# Mutating a minibinder against ribosomal protein uL10

The starting design is a helical, 71-residue minibinder that rests three of its helices against large ribosomal subunit protein uL10 from Planctomycetota. All structures and binding changes here are computational predictions, not observations.

Target: MSKPIKDMIASEYDRRFVGVTGAVVVEIRGLDAKAVTTMRGTLATKGIKLTVVKNALARRSFKGGPLASLDKALKGPSALLTGAENSILVARAIVKVAKDEKKIVLKGAIFDGEYYDGEAGVQRLSDFPTRAEAQGKVVTLILSPARNIMGVVKTIQEKLEAGETIAKVA

Starting design: SEEEIRREFLRELREFRREFRSPAAEEIYPIVFVLGQDNPAKALRIIREIRRNFREGKYEEVKRKLLELLQ

Predicted complex (target, then binder):
Amino acid sequence: MSKPIKDMIASEYDRRFVGVTGAVVVEIRGLDAKAVTTMRGTLATKGIKLTVVKNALARRSFKGGPLASLDKALKGPSALLTGAENSILVARAIVKVAKDEKKIVLKGAIFDGEYYDGEAGVQRLSDFPTRAEAQGKVVTLILSPARNIMGVVKTIQEKLEAGETIAKVA
Amino acid sequence: SEEEIRREFLRELREFRREFRSPAAEEIYPIVFVLGQDNPAKALRIIREIRRNFREGKYEEVKRKLLELLQ
């Protein structure tokens, strides 16, 4: 692919993803064209766009911007899911679709400048609360002792003082 | 403007999460994000107070500020 064509594609990514701060990356290799078309339609009803990307050009376009950390997920055949109100809703939608279509591979996501790695990361992002769930979580937090807010920080400090290696959490 | 206030709210919320990097902050972050969408100006005031109280170890005040998001 010549440099002028690569520049045109990268410019198209720049234009398409202007203002986009959250996304989910998936692999859809192994899906036939009909399945991909059906998936696009389902996602479109939720305001979600699926864009198959050339990884090197996507990395170039995302460099220095809010999607730069997606570089870690852009390995192998990649498609970018954007739109909806935010990438939490995108993650929820694609996790539901992936339950029915096992050939979809969840590779990572960005939400609010934070990278969520692999299937586990996308699942964690999809588990963010709805409005009703968030209201319930506030009630639960209010009823708990204040030390519960601090409890995990203290445990980490105790492990460091004992010379233990802290396992990566969340 | 409302858009400017919303940007500042989200920036403050992101800084809260990054400043403390604790399971409590990770749990509080999405709650404030979701509940703060209806009134970004109120949410901005609340997250600034949550940050201050969390930094000072005043966790009962953090709970009170979270309760204000329900109102």
């Amino acid at each position: 692919m010549s440099k002028p064509i690569k520049d045109m594609i990268a410019s198209e990514y720049d234009r398409r993803f202007v203002g986009v701060t959250g996304a989910v990356v998936v692999e859809i290799r192994g899906l036939d064209a009909k399945a991909v078309t059906t998936m696009r339609g389902t996602l479109a009803t939720k305001g979600i766009k699926l864009t198959v990307v050339k990884n090197a050009l996507a990395r170039r376009s995302f460099k220095g911007g809010p999607l730069a950390s997606l570089d870690k997920a852009l390995k192998g055949p990649s498609a970018l899911l954007t739109g909806a109100e935010n990438s939490i809703l995108v993650a929820r939608a694609i996790v539901k679709v992936a339950k029915d279509e096992k050939k979809i591979v969840l590779k990572g996501a960005i939400f609010d400048g934070e990278y969520y790695d692999g299937e586990a990361g996308v699942q964690r992002l999809s588990d963010f609360p709805t409005r009703a769930e968030a209201q319930g979580k506030v009630v639960t937090l209010i009823l708990s002792p204040a030390r519960n807010i601090m409890g995990v920080v203290k445990t980490i400090q105790e492990k460091l003082e004992a010379g233990e290696t802290i396992a990566k959490v969340a | 403007s409302e858009e400017e206030i919303r940007r500042e709210f989200l920036r403050e919320l992101r800084e809260f999460r990054r400043e403390f990097r604790s399971p409590a902050a990770e749990e509080i972050y999405p709650i404030v994000f979701v509940l703060g969408q209806d009134n970004p100006a109120k949410a901005l005031r609340i997250i600034r107070e949550i940050r201050r109280n969390f930094r000072e170890g005043k966790y009962e005040e953090v709970k009170r500020k979270l309760l204000e998001l329900l109102q």

Binder helix 1 offers arginines to the target's acidic D112 and E114. Helix 2 lies across target F111 and F128 and extends to R131, A134 and K137, while helix 4 meets target V138 and I142. Mutations always refer to the binder, and the starting design is the first running best.

## Trial 1: R21E+P30G+F33K

Binder R21 pairs with target E114, P30 rests on target F128 and P129, and F33 meets target F111. In the model, these mutations seem not to matter for binding, and they are dropped. The binder shifts, and K33 forms salt bridges to target D112 and E114, but contacts lost at positions 21 and 30 may offset them.

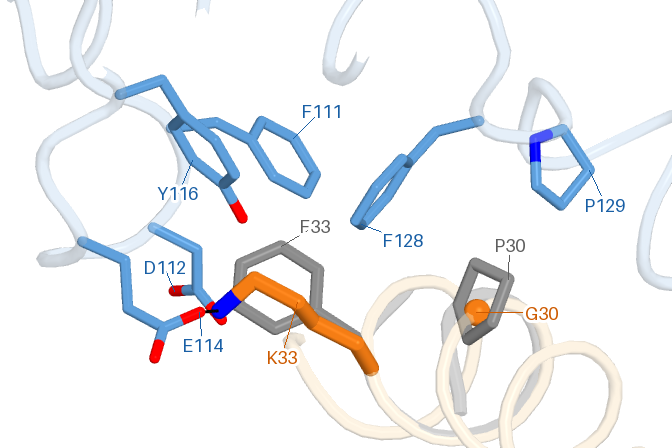
F33K and P30G near target F111, D112, E114 and F128, with old side chains gray, new ones orange and target residues blue. These views use one predicted model apiece and draw its polar contacts as dashes; the discussion ignores those that don't recur across predictions.

## Trial 2: R14K+D38L+L67V

Binder R14 and D38 form salt bridges with target D112 and R131, respectively, and L67 touches target I142. Predicted binding moves downward, so the running best stands. V67 keeps its contact in a shifted pose, but both bridges disappear, which plausibly explains the decline.

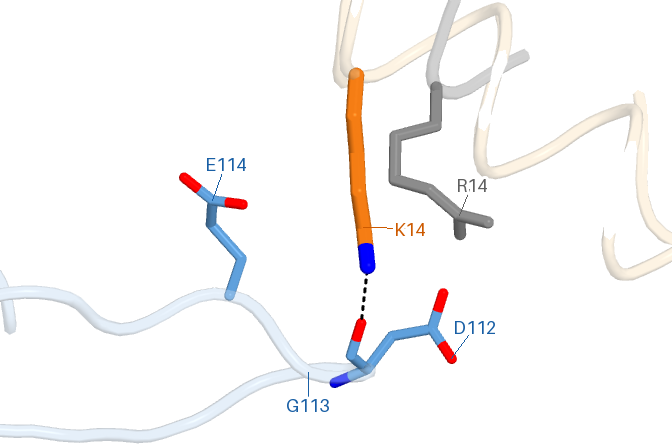
R14K beside target D112, G113 and E114.

## Trial 3: L10F+A24L+F33Y

Binder L10 grazes target D112, A24 has no steady partner, and F33 lies against target F111. No real effect on affinity is expected, and nothing is kept. Although the binder moves, Y33 still meets target F111, suggesting that either aromatic ring does much the same job.

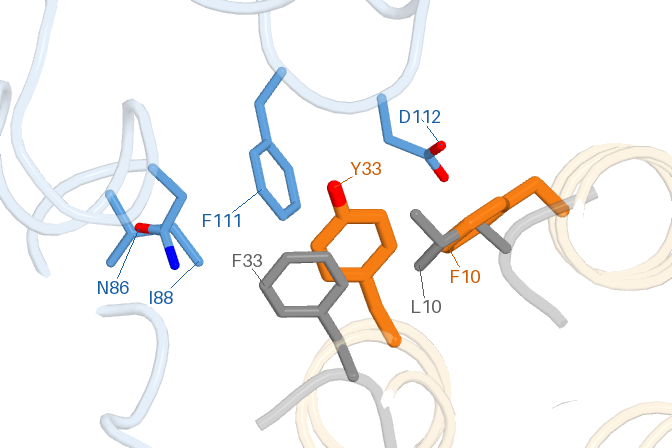
F33Y and L10F with target I88, F111 and D112.

## Trial 4: P30G+K63A

Binder P30 contacts target F128 and P129, while K63 contacts target I142. The pair seems to hurt predicted binding badly and is discarded. The variant cannot be placed reliably on the target, so contacts offer no explanation and neither mutation can be singled out.

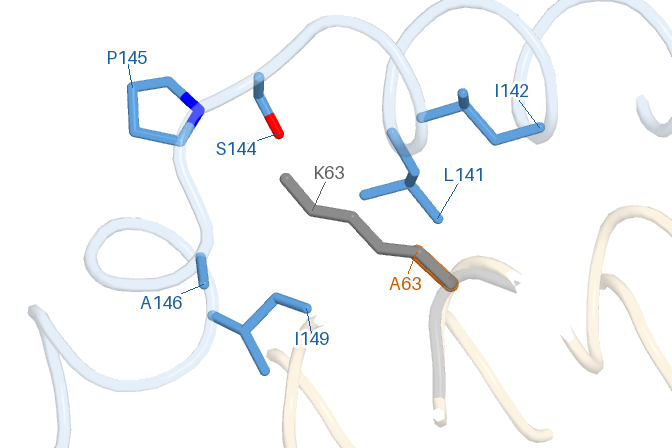
K63A, overlaid on the earlier pose, near target L141, I142 and A146.

## Trial 5: I31W+D38W+Y59I

Binder I31 leans on target K137, D38 pairs with target R131, and Y59 makes no lasting contact. Computed binding heads sharply downward, leaving the running best unchanged. No dependable pose emerges; two bulky tryptophans may crowd helix 2's binding face, and one also removes a salt-bridging charge.

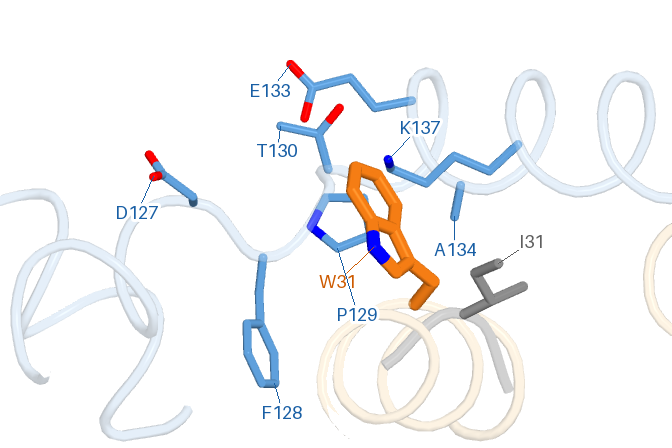
I31W, overlaid on the earlier pose, near target P129, A134 and K137.

## Trial 6: L10I+E60A

Binder L10 brushes target D112, and E60 has no regular partner. Essentially no effect on affinity is predicted, so the starting design stays. In a shifted pose, I10 skims target E114 and A60 skims target A146, probably too lightly to matter.

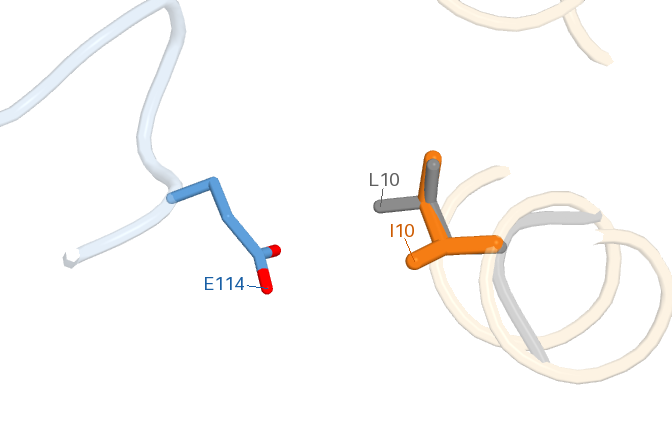
L10I beside target E114, with the old binder overlaid on the new pose.

## Trial 7: I28T+I31V

Binder I28 makes no steady target contact, whereas I31 touches target K137. These mutations seem to hurt modelled binding and are set aside. The binder shifts and V31 reaches target A134 as well as K137, so the contacts do not explain the loss. Polar T28 might weaken the binder's own packing.

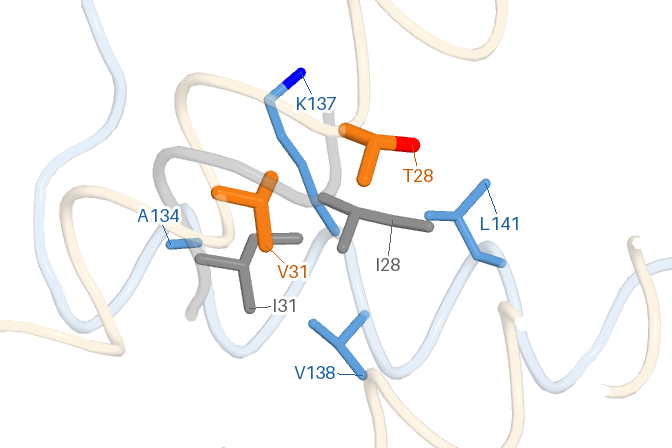
I31V and I28T with target A134, K137, V138 and L141.

## Trial 8: V34W+L35F+D38W

Binder V34 and D38 engage target R131, and L35 sits against target A134 and Q135. The predicted direction is steeply downward, and the variant is dropped. Its placement is uncertain, but three enlarged side chains may simply not fit against this target helix.

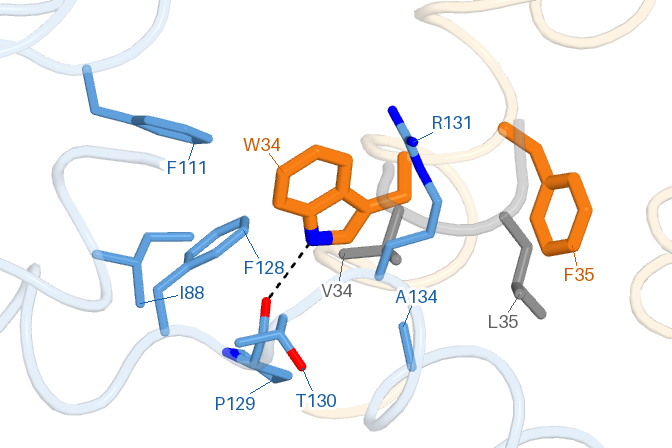
V34W and L35F near target F111, R131 and A134.

## Trial 9: Y29F+K63A

Binder Y29 nestles against target F111 and F128 and hydrogen-bonds to target D112; K63 meets target I142. The expected effect on affinity is detrimental, so neither mutation is kept. Phenylalanine lacks the hydrogen-bonding hydroxyl, a possible cause, though there is no trustworthy pose to check.

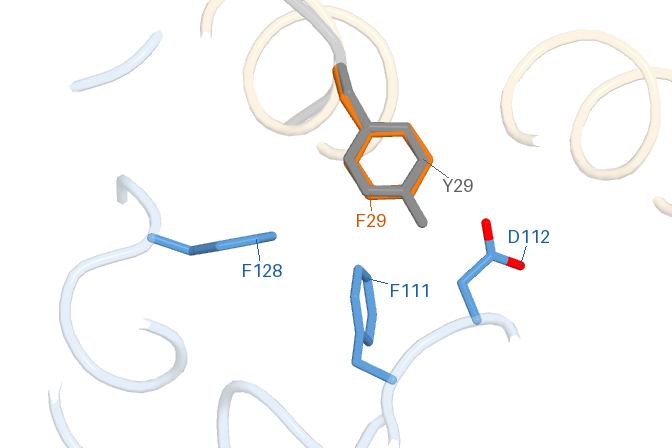
Y29F, overlaid on the earlier pose, with target F111, D112 and F128.

## Trial 10: R18M+R21P+Y59F

Binder R18 and R21 both pair with target E114, while Y59 lacks a steady partner. The changes seem not to matter for predicted binding, and the running best stands. Both bridges vanish as the binder shifts and F59 finds target M150 and V153. Either those bridges contribute little or the new hydrophobic contact compensates.

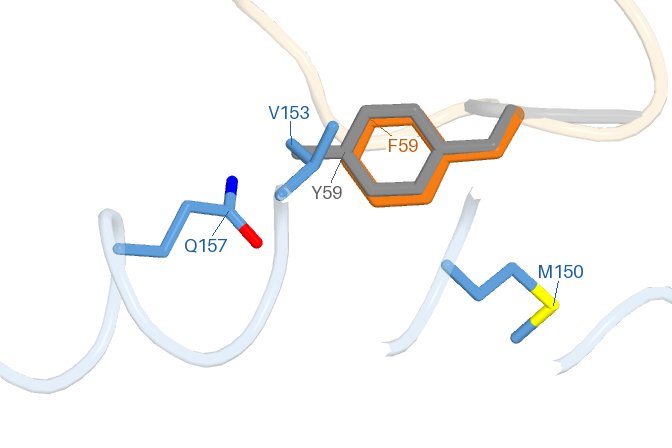
Y59F near target M150 and V153, with the old binder overlaid on the new pose.

## Trial 11: P30I+I31F+K63A

Binder P30 touches target F128 and P129, I31 touches target K137, and K63 touches target I142. Modelled binding falls a long way, and the set is discarded. No pose is convincing, so crowding by the larger residues at 30 and 31 is only a guess.

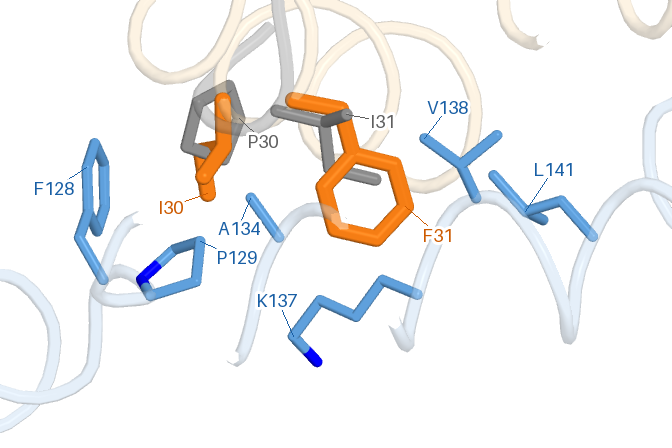
I31F and P30I, overlaid on the earlier pose, near target F128, P129 and K137.

## Trial 12: L10I+F33K+E60A

Binder L10 lightly contacts target D112, F33 rests on target F111, and E60 has no steady partner. The predicted effect on affinity is strongly beneficial, and this becomes the running best.

K33 lies along target F111 and F128, forms salt bridges with target D112 and E114, and hydrogen-bonds to the D112 backbone. Binder I10 meets target G113, Y29 bonds to target E114, and V34 and Q37 gain contact with target F111.

Since L10I+E60A alone is neutral in trial 6, F33K makes the difference in this background. Lysine probably suits the site because its hydrocarbon stem covers the rings while its charged tip reaches the acids. Trial 1 shows that the accompanying mutations still matter.

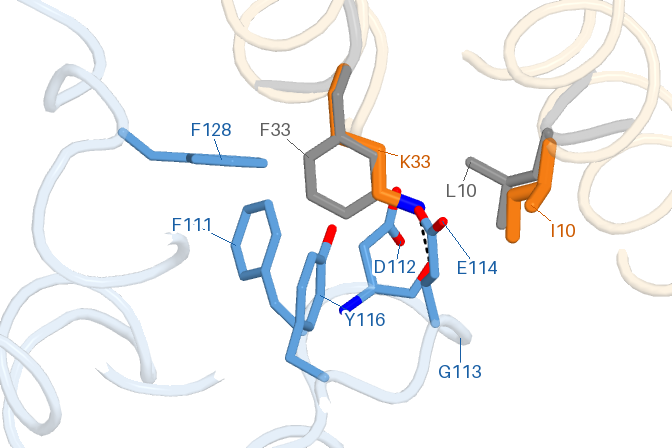
F33K and L10I with target F111, D112, E114 and F128, the old binder overlaid on the new pose.

## Trial 13: F9L+P30G+R64E

Binder P30 sits on target F128 and P129; F9 and R64 make no lasting target contact. The trio seems to help predicted binding and joins the running best. G30 only grazes proline's partners, but binder E27 now reaches target K137, I10 meets target E114, and R14 bonds to the backbone of target Y115. Removing proline may let helix 2 settle, although no mutation is isolated.

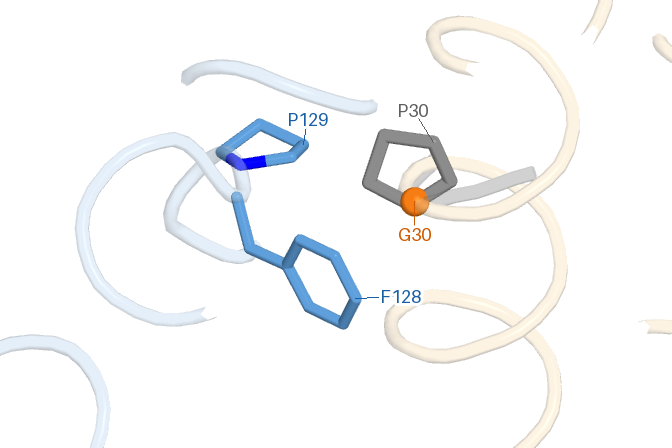
P30G beside target F128 and P129.

## Trial 14: Y29F+K33H+Q37I

Binder Y29 hydrogen-bonds to target E114, K33 bridges target D112 and E114, and Q37 touches target F111 and D112. Computed binding turns sharply downward, so the running best stays. I37 keeps its neighbours, but F29 loses the hydrogen bond, and H33 loses both salt bridges while still bonding to target D112. Histidine is shorter and mostly uncharged, and the weakened polar network is the likely cause.

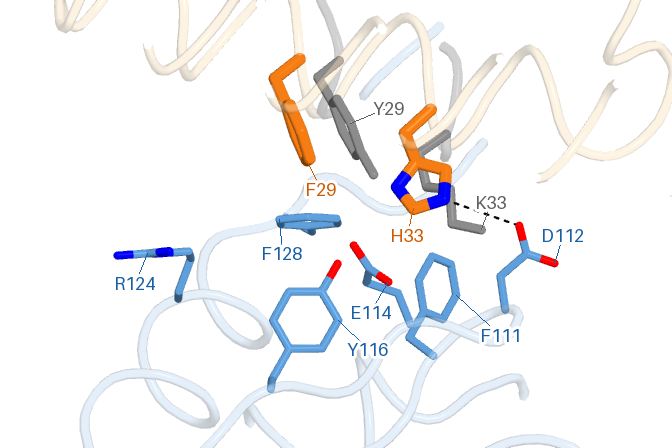
K33H and Y29F with target F111, D112, E114 and F128.

## Trial 15: E26Y+Q37R+V62F

Binder E26 pairs with target R124, Q37 contacts target F111 and D112, and V62 meets target I149. The expected effect on affinity is severely detrimental, and nothing carries forward. R37 retains its partners in a shifted pose, but Y26 and F62 make only glancing contacts. Losing the salt bridge and the packing at 62 may both contribute.

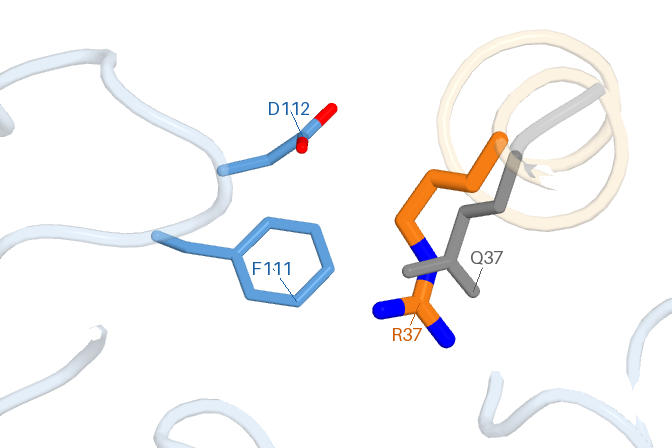
Q37R beside target F111 and D112, with the old binder overlaid on the new pose.

## Trial 16: R21E+K63A

Binder R21 now has no steady partner, while K63 touches target L141, I142 and A146 and hydrogen-bonds to nearby target backbone. The pair seems to help modelled binding and enters the running best. E21 stays unengaged, A63 keeps only target L141, and other contacts disappear, so the interface does not explain the gain. K63A also appears in three earlier losing variants, a warning against judging one mutation by its group.

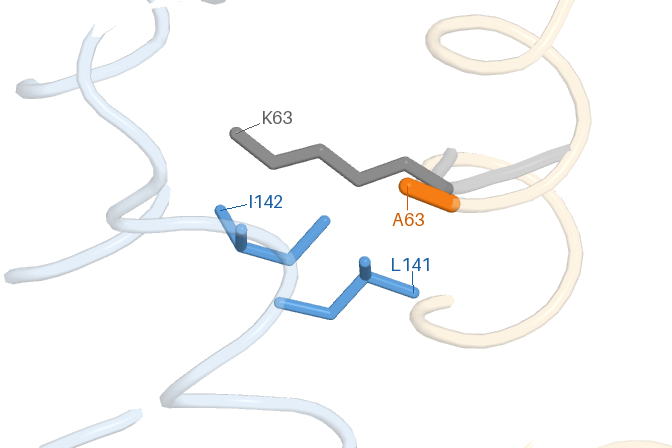
K63A near target L141 and I142, with the old binder overlaid on the new pose.

## Trial 17: K33R+F54L

Binder K33 spans target F111, F128, D112 and E114, while F54 has no stable target contact. Predicted binding moves downward, and both mutations are dropped. R33 preserves the salt bridges and backbone bonds but no longer packs against target F111; L54 meets target V152. Arginine's broad tip may fit less neatly, though F54L could also be responsible.

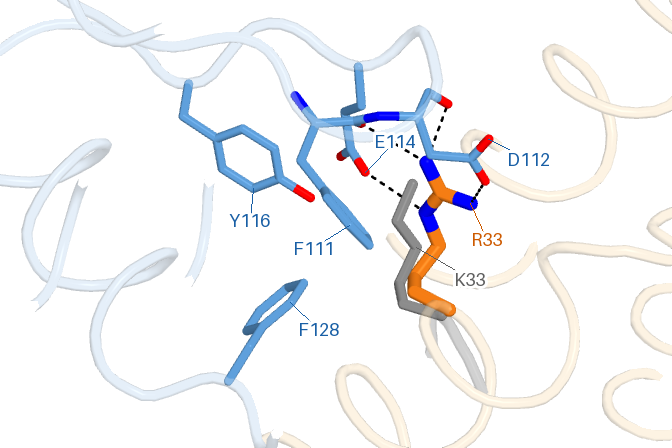
K33R with target F111, D112, E114 and F128, the old binder overlaid on the new pose.

## The final design and what the target wants

The overall best comes from trial 16. It carries F9L+L10I+R21E+P30G+F33K+E60A+K63A+R64E and is predicted to bind far better than the start.

Final design: SEEEIRRELIRELREFRREFESPAAEEIYGIVKVLGQDNPAKALRIIREIRRNFREGKYAEVAEKLLELLQ

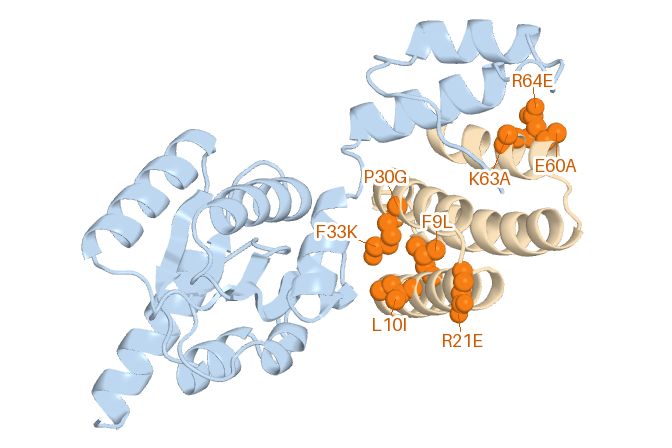
The final complex, with the target pale blue, the binder pale orange and mutated side chains as orange spheres.

The predictions favor lysine at binder position 33, where one side chain serves both the target's aromatic F111 and F128 and its acidic D112 and E114. A hydrogen-bonding tyrosine at 29 and glutamine at 37 flank it. Complementary charges surround this centre: binder R6 and R14 pair with target D112 and E114, and binder E26 and E27 with target R124 and K137.

Moderately sized aliphatic residues are favored at binder positions 31, 34 and 35, while leucines at 66, 67 and 70 cover target V138 and I142. Small residues at 30 and 63 suit the final background, though together they fare badly in the starting one. The predictions argue against combinations that put bulky aromatics at 31, 34, 35 or 38, strip the polar groups from 26 or 29, or replace the lysine at 33.